# Designing a minibinder for a Rhodobacterales thioesterase domain-containing protein

The target was a thioesterase domain-containing protein from Rhodobacterales.

Target sequence: MTAPPPPIVPHVQDSFVRQSMMRTIEATLLAAADGICVIRAPIGPGMRQQHGAGHAGLAFTLGDTAAGYAALSLLPPEREVMTAEIKINLLAPAIGDWLEARGEVIRAGRRLIVIRADVWALNGDQRKGIALMQGTMIPVDPA

Starting binder sequence: SEEAREYFEAALKNIESLVRSLIPDAEENGGDVDDLKAMVRRQAEVLEEFLDDPEIRKEFEKRVEEQLEKIEELRNR

The two are predicted to dock like this:
């Protein structure tokens, strides 16, 4: 690792700690600033599909969350985001001890934020892309 | 090294940010102190993976323990 981890924008950190799903999957928020978010979670015993690989739902959860927080990192603290649509392509079985997702804003407009996410399975020193995602986030005012 | 020191400072800020968010949330909404400390420890463990200088790693672990003590203070209400 040659570069320091990116910072985490405070309102994204606050959102992360309030999200009980993140605690349930034991996720760690590694980066959330400047249209980028990185989240890692273990492929725990309760996160596996019937053949022992990490469940596609875990990959989706991490990727969707990373993409949403990437978008949120570009907005002021009083705004929120909603997923309007997000597509996942499952490219390979999630074999390993960890999943890591990186969300990235591709284009930020006033009404729509186009995002992508990539998910890797980490198995020792090996890092294998297991999912690719693309979607749209909608900035909204808080309720 | 200078690279390791730079990474250390960023990693510590990451832990401090997490603790700064956890404490107000726990004060308002409750939470098991042991679970909150486990959350901080998991985060620190992930970040520590990239600290390859033993002296810097020891210093990071010490600074993380200082943050964990702030979480522990929630038991005293």
């Amino acid at each position: 690792m040659t570069a320091p981890p990116p910072p985490i924008v405070p309102h994204v950190q606050d959102s992360f700690v309030r999200q009980s799903m993140m605690r349930t999957i034991e996720a760690t928020l590694l980066a959330a600033a400047d249209g980028i978010c990185v989240i890692r979670a273990p492929i725990g015993p309760g996160m596996r599909q019937q053949h022992g690989a990490g469940h596609a739902g875990l990959a989706f959860t991490l990727g969707d969350t990373a993409a949403g927080y990437a978008a949120l990192s570009l907005l002021p603290p009083e705004r929120e985001v909603m997923t309007a649509e997000i597509k996942i392509n499952l490219l390979a079985p999630a074999i390993g001890d960890w999943l890591e997702a990186r969300g990235e804003v591709i284009r930020a407009g006033r009404r729509l934020i186009v995002i992508r996410a990539d998910v890797w399975a980490l198995n020792g020193d090996q890092r294998k892309g297991i999912a690719l995602m693309q979607g749209t986030m909608i900035p909204v005012d808080p309720a | 090294s200078e690279e390791a020191r730079e990474y250390f400072e960023a990693a510590l800020k990451n832990i401090e940010s997490l603790v700064r968010s956890l404490i107000p949330d726990a004060e308002e909404n409750g939470g098991d102190v042991d679970d909150l400390k486990a959350m901080v420890r998991r985060q620190a463990e992930v970040l520590e993976e990239f600290l390859d200088d033993p002296e810097i790693r020891k210093e990071f672990e010490k600074r993380v323990e200082e943050q964990l003590e702030k979480i522990e203070e929630l038991r005293n209400r």

All the structures and binding outcomes here are computer predictions, with nothing measured at the bench.

## The first helix and the target's Val17

S21V sent predicted affinity far down from the starting design. Ser21, on the binder's first helix, had nestled against the target's Gln13 and Val17 and hydrogen bonded to its Asp14. The mutant could not be docked reliably, but valine lacks a hydroxyl and sits less happily in a helix, and either could have mattered.

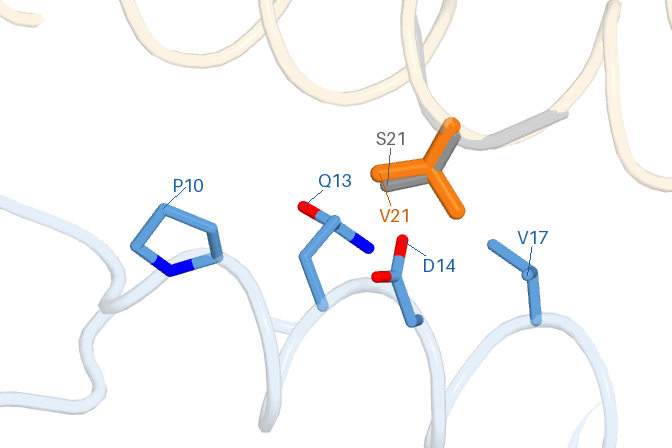
S21V overlaid on the earlier pose near the target's Gln13, Asp14 and Val17, with the old side chain gray, the new one orange and target residues blue. These views use one predicted model apiece and draw its polar contacts as dashes; only those that persist from model to model count as bonds in the text.

L22Y was also predicted to bind far worse than the starting design. The binder's Leu22 had made a hydrophobic contact with the target's Val17, and with tyrosine there no dependable complex emerged. The ring may have been a poor fit for a spot that suited leucine.

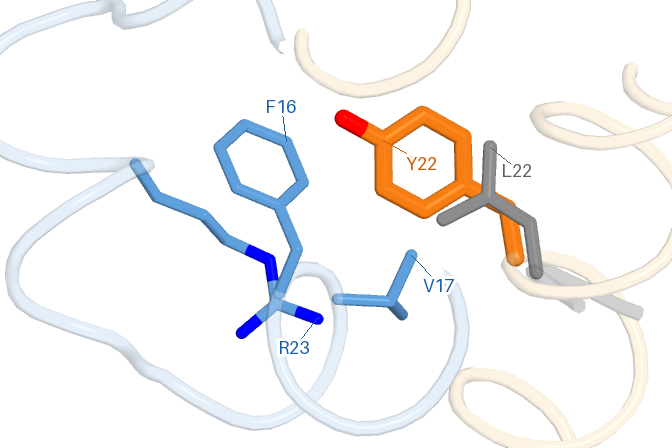
L22Y beside the target's Phe16, Val17 and Arg23.

I'd call L22M+V46A a heavy loss for predicted binding. It changed both Leu22 and Val46, a second-helix residue resting on the target's Leu30 and Arg40. Methionine is more flexible than leucine and alanine covers less surface than valine, but the binding geometry was too uncertain to interpret, and neither mutation could be blamed alone.

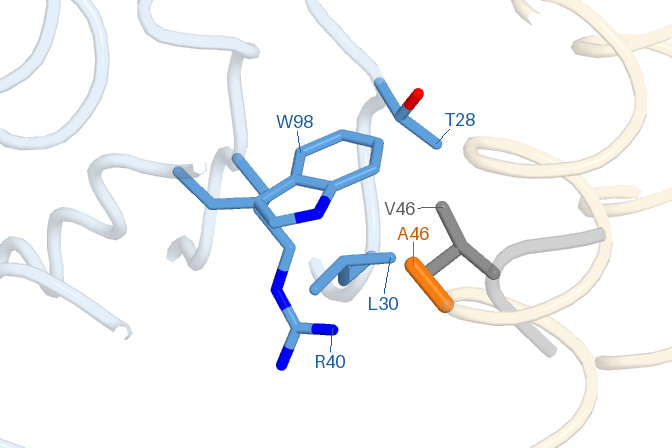
V46A near the target's Thr28, Leu30 and Arg40.

## The second helix and the target's strand

The predicted effect of Q43M on binding was strongly positive, and this mutant became the best design so far. The binder's Gln43 had lain against the target's Thr28 and hydrogen bonded to the backbone of its Leu29. Methionine kept only the Thr28 contact, and the salt bridge from the binder's Glu49 to the target's Arg40 also disappeared.

In exchange, the binder's Asn14 gained a hydrogen bond to the backbone of the target's Pro6 and a contact with its Ile8, while the binder's Arg42 bonded to the backbone of the target's Glu26. A flexible, nonpolar side chain may have let both helices settle more favorably.

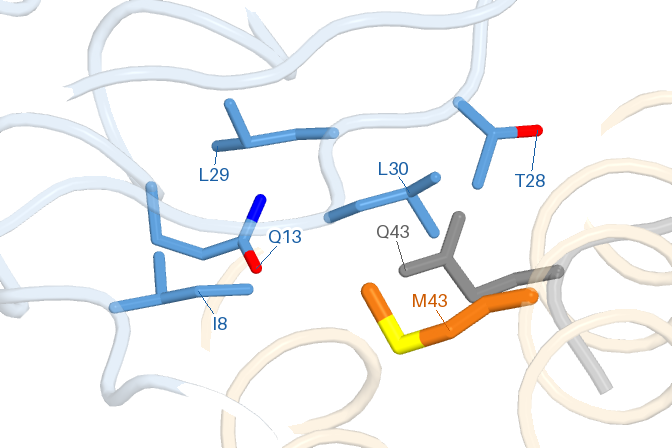
Q43M among the target's Ile8, Gln13, Thr28, Leu29 and Leu30.

With R42S, predicted affinity fell below that of the Q43M design. Arginine had reached the target's Glu26, lying against it and bonding to its backbone. Serine, probably too short to do either, only grazed the target's Thr28. The binder's Met39 also lost touch with the target's Phe16.

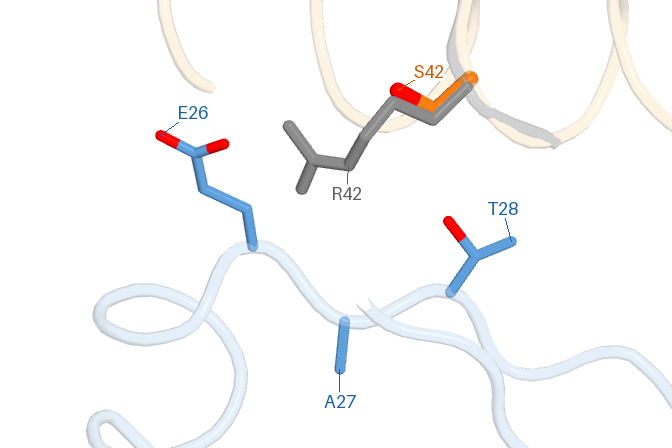
R42S opposite the target's Glu26, Ala27 and Thr28.

## Between the target's N-terminal tail and its helix

E3A+L22Y came out far worse in predicted binding than the best design so far. Alanine kept the contact that the binder's Glu3 had made with the target's Met1, tyrosine still met the target's Val17, and the binder's Asp25 gained a contact with the target's Arg18. None of this explained the drop, though the earlier result for L22Y alone made tyrosine the likelier cause.

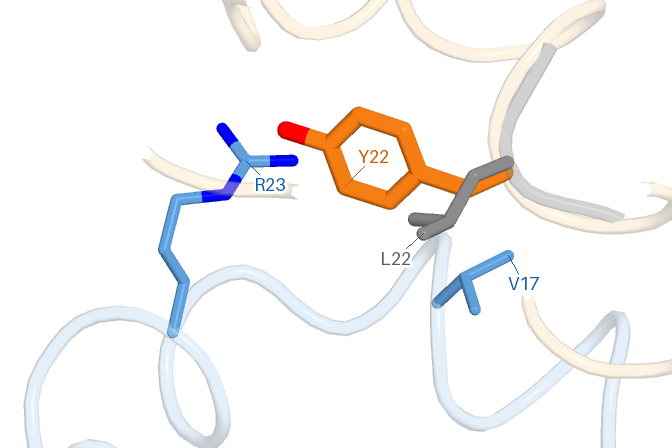
L22Y next to the target's Val17 and Arg23.

I'd count F50A as a win for predicted binding, and it joined Q43M in the best design so far. Position 50, on the binder's second helix, only brushed the target's Thr2 with either side chain, and the binder's Met39 lost its contact with the target's Phe16. The contacts offered no explanation, though removing a bulky ring may have eased the fit beside the tail.

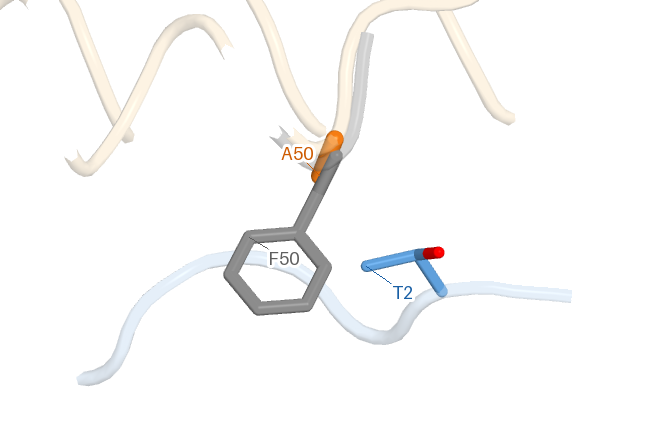
F50A near the target's Thr2.

L22R had a strongly negative effect on predicted binding. It replaced the binder's nonpolar contact with the target's Val17 with a long, charged side chain, and the mutant found no convincing placement. The target's nearby arginines may have made a positive charge unwelcome, but the result with neutral tyrosine suggested that shape mattered too.

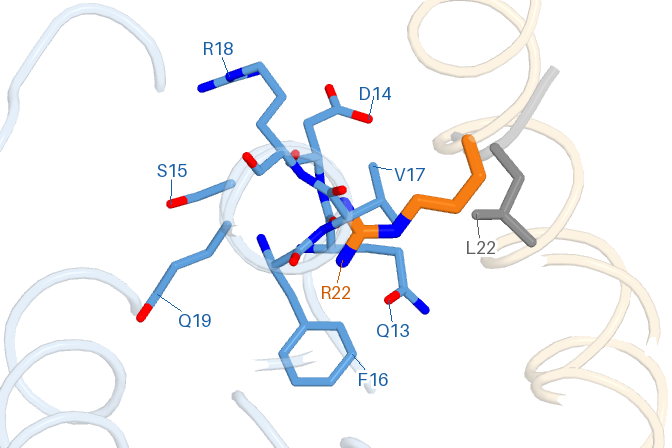
L22R overlaid on the earlier pose near the target's Phe16, Val17 and Arg18.

Predicted affinity went down with Y7Q. Tyr7, early in the binder's first helix, had lain across the target's Thr2, Pro4 and Pro5. Glutamine kept the first two contacts and hydrogen bonded to the backbone of the target's Thr2 and Ala3, but lost Pro5.

Elsewhere, the binder's Asp25 formed a salt bridge with the target's Arg18, and its Val46 met the target's Arg40. Aromatic rings stack well on prolines, and the new contacts apparently could not replace that.

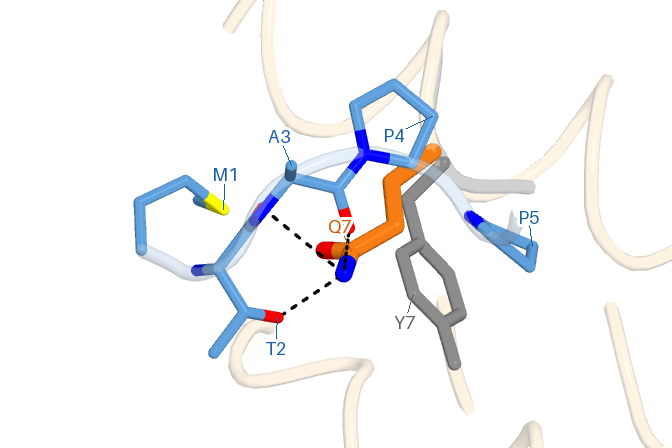
Y7Q along the target's tail from Met1 to Pro5.

S17G+D25E was predicted to bind better than the best design so far, and both mutations were carried forward. On the binder's first helix, Ser17 had skimmed the target's Ile8 and Gln13, whereas glycine skimmed only Gln13. Asp25 had touched the target's Val17 and formed a salt bridge with its Arg23; the longer glutamate gave up that bridge and lay against Val17 and Arg18. This mutant alone could not show which mutation helped.

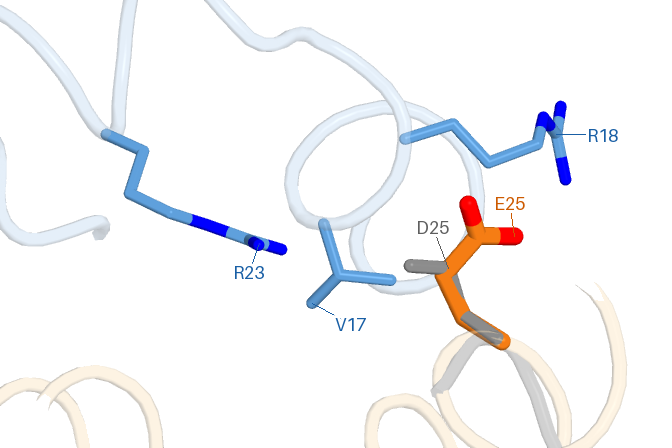
D25E among the target's Val17, Arg18 and Arg23.

I'd call E3S neutral for predicted binding, and it was not kept. Serine touched the target's Met1 just as the binder's Glu3 had, so that contact seemed to need neither a long side chain nor a charge.

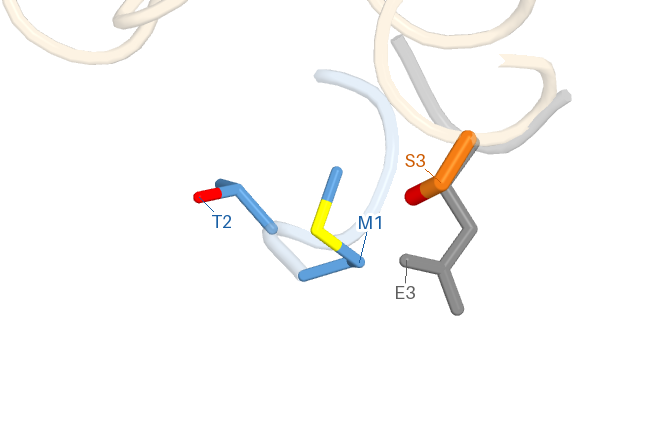
E3S beside the target's Met1 and Thr2.

## Around the target's prolines and Val17

The modelled effect of L47K on binding was sharply negative. Leu47, on the binder's second helix, had rested against the target's Pro5, and the lysine mutant had no reliable bound structure. Putting a charge into this nonpolar contact was probably costly.

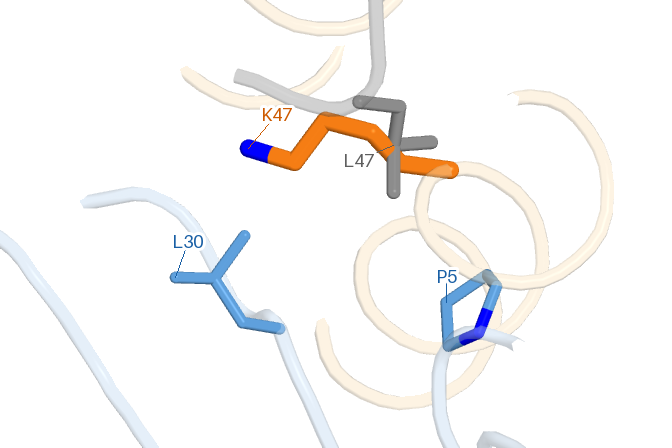
L47K overlaid on the earlier pose near the target's Pro5 and Leu30.

Predicted affinity also plunged with N14Y. The binder's Asn14 had hydrogen bonded to the backbone of the target's Pro6 while fitting against its Ile8. The mutant's position on the target was unresolved, but a much larger tyrosine would be unlikely to reproduce the short reach of that amide.

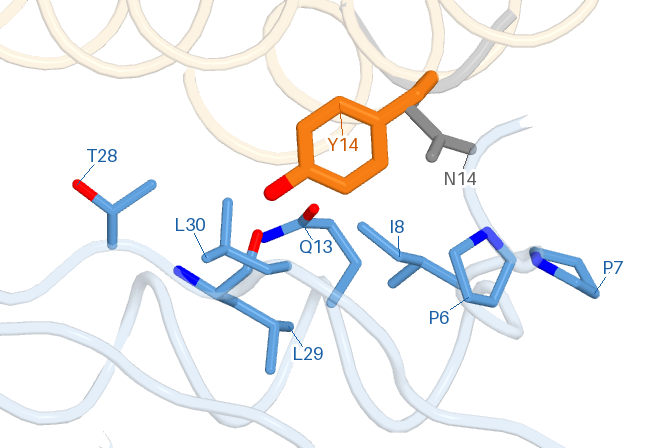
N14Y overlaid on the earlier pose near the target's Pro6, Ile8 and Leu30.

E6D+L22F was predicted to bind far worse than the best design so far. Shortening the binder's Glu6 to aspartate left only a glancing contact with the target's Pro4, while phenylalanine still met the target's Val17. The binder's Asp35, Met39 and Val46 even gained contacts with the target's Arg23, Phe16 and Arg40, respectively. The other replacements of Leu22 cast suspicion on phenylalanine, although E6D may have contributed.

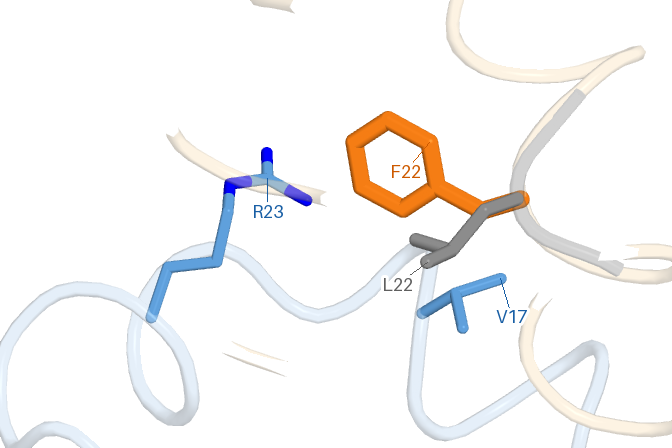
L22F beside the target's Val17 and Arg23.

I'd put L18F down as a loss for predicted binding. The binder's Leu18 had rested on the target's Gln13, and phenylalanine extended that contact to Phe16 and Val17. The binder's Val46 also picked up the target's Arg40. More contact did not mean a better fit, perhaps because the rigid ring crowded the target's helix.

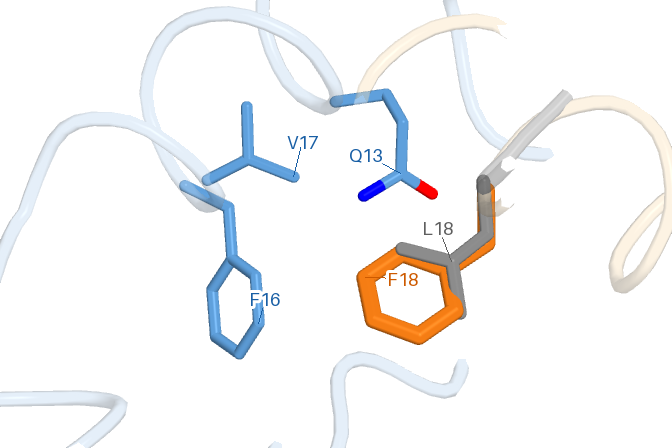
L18F against the target's Gln13, Phe16 and Val17.

The predicted effect of A11F+A50L on binding was large and negative. Where the binder's Ala11 had only brushed the target's Pro5, phenylalanine pressed against it. At binder position 50, a faint contact moved from the target's Thr2 to its Met1.

The binder's Tyr7 gained a contact with the target's Ala3 and hydrogen bonds to the backbone of its Thr2 and Ala3. However, the binder's Ala10 and Leu47 both lost the target's Pro5, and Asn14 lost its bond to the target's Pro6. The added bulk seemed to have displaced the tail, though the two mutations could not be separated.

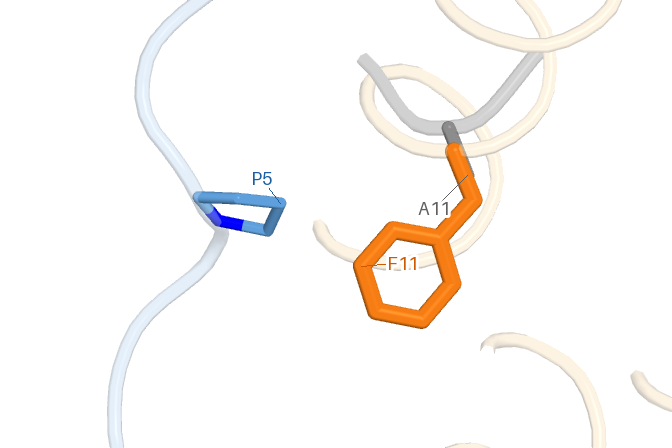
A11F against the target's Pro5.

Predicted affinity dropped with E3D+E6F. At binder position 3, aspartate kept only a faint contact with the target's Met1, while phenylalanine at position 6 touched the target's Pro4 as glutamate had. The ring gained no new partner, but the contacts did not reveal which mutation was responsible.

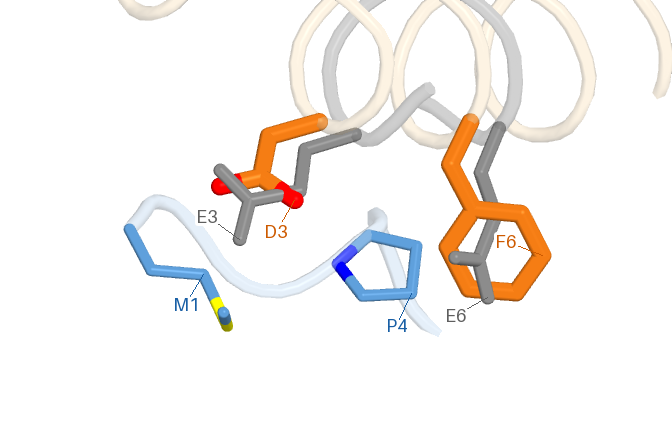
E3D+E6F beside the target's Met1 and Pro4.

## Binder position 25 and the target's arginines

E25V was about equivalent to the best design so far in predicted binding and was not kept. Valine retained glutamate's contact with the target's Arg18 but lost its Val17. Meanwhile, the binder's Glu28 formed a salt bridge with the target's Arg18, and its Met39 reached the target's Phe16 and Val17, possibly making up the difference.

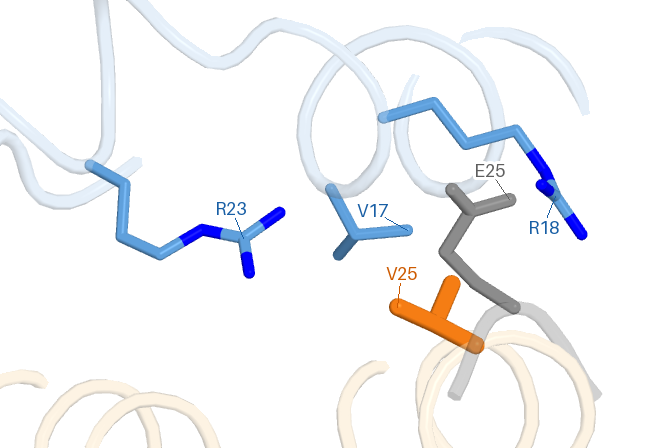
E25V near the target's Val17, Arg18 and Arg23.

I'd call E25D neutral for predicted binding as well, so Glu25 stayed. Restoring aspartate kept the contact with the target's Val17 and traded the one with its Arg18 for the original salt bridge to its Arg23. Since undoing D25E made little difference, S17G probably supplied the earlier gain, for reasons its sparse contacts did not show.

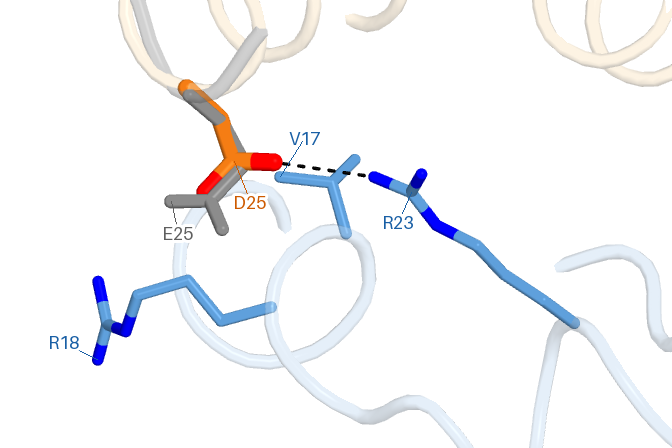
E25D near the target's Val17, Arg18 and Arg23.

## What this target wants from a binder

The best design overall carried S17G+D25E+Q43M+F50A. It was predicted to bind far better than the starting design, with a confidently modelled interface.

Final binder sequence: SEEAREYFEAALKNIEGLVRSLIPEAEENGGDVDDLKAMVRRMAEVLEEALDDPEIRKEFEKRVEEQLEKIEELRNR

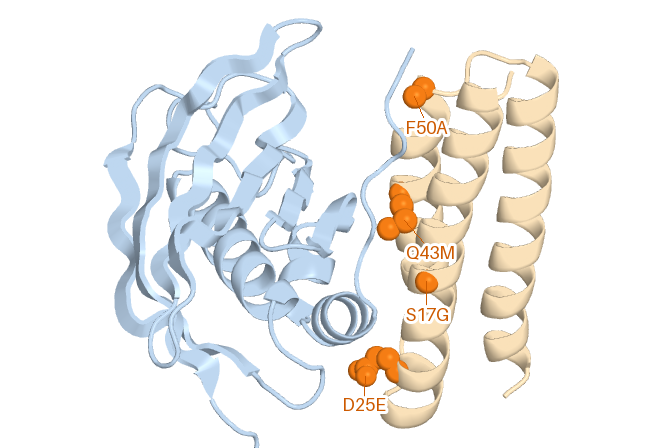
The final complex, with the target pale blue, the binder pale orange and side chains that differ from the start as orange spheres.

Along the target's proline-rich tail, the predictions favored an aromatic Tyr7 over Pro4 and Pro5, a nonpolar Leu47 against Pro5, and a compact Asn14 bonding to the Pro6 backbone. They preferred alanine to phenylalanine at binder position 50, and enlarging positions 11 and 50 together was costly.

Against the target's helix, they favored the binder's small, polar Ser21 for bonding to Asp14, with leucines at 18 and 22 facing the target's Gln13 and Val17. Every mutant that replaced Leu22 fared far worse, although several carried a second mutation. Glycine seemed preferable to serine at binder position 17.

Around the target's strand, the predictions favored the binder's nonpolar Met43 against Thr28 and its long Arg42 reaching Glu26. Binder position 25 accepted aspartate, glutamate or valine, and position 3 accepted serine.

The predictions argued against aromatic rings at binder positions 14, 18 and 22, and against positive charges at 22 and 47. Extra hydrogen bonds and salt bridges were no guarantee of better modelled binding, which seemed to depend more on side chains of the right size and shape.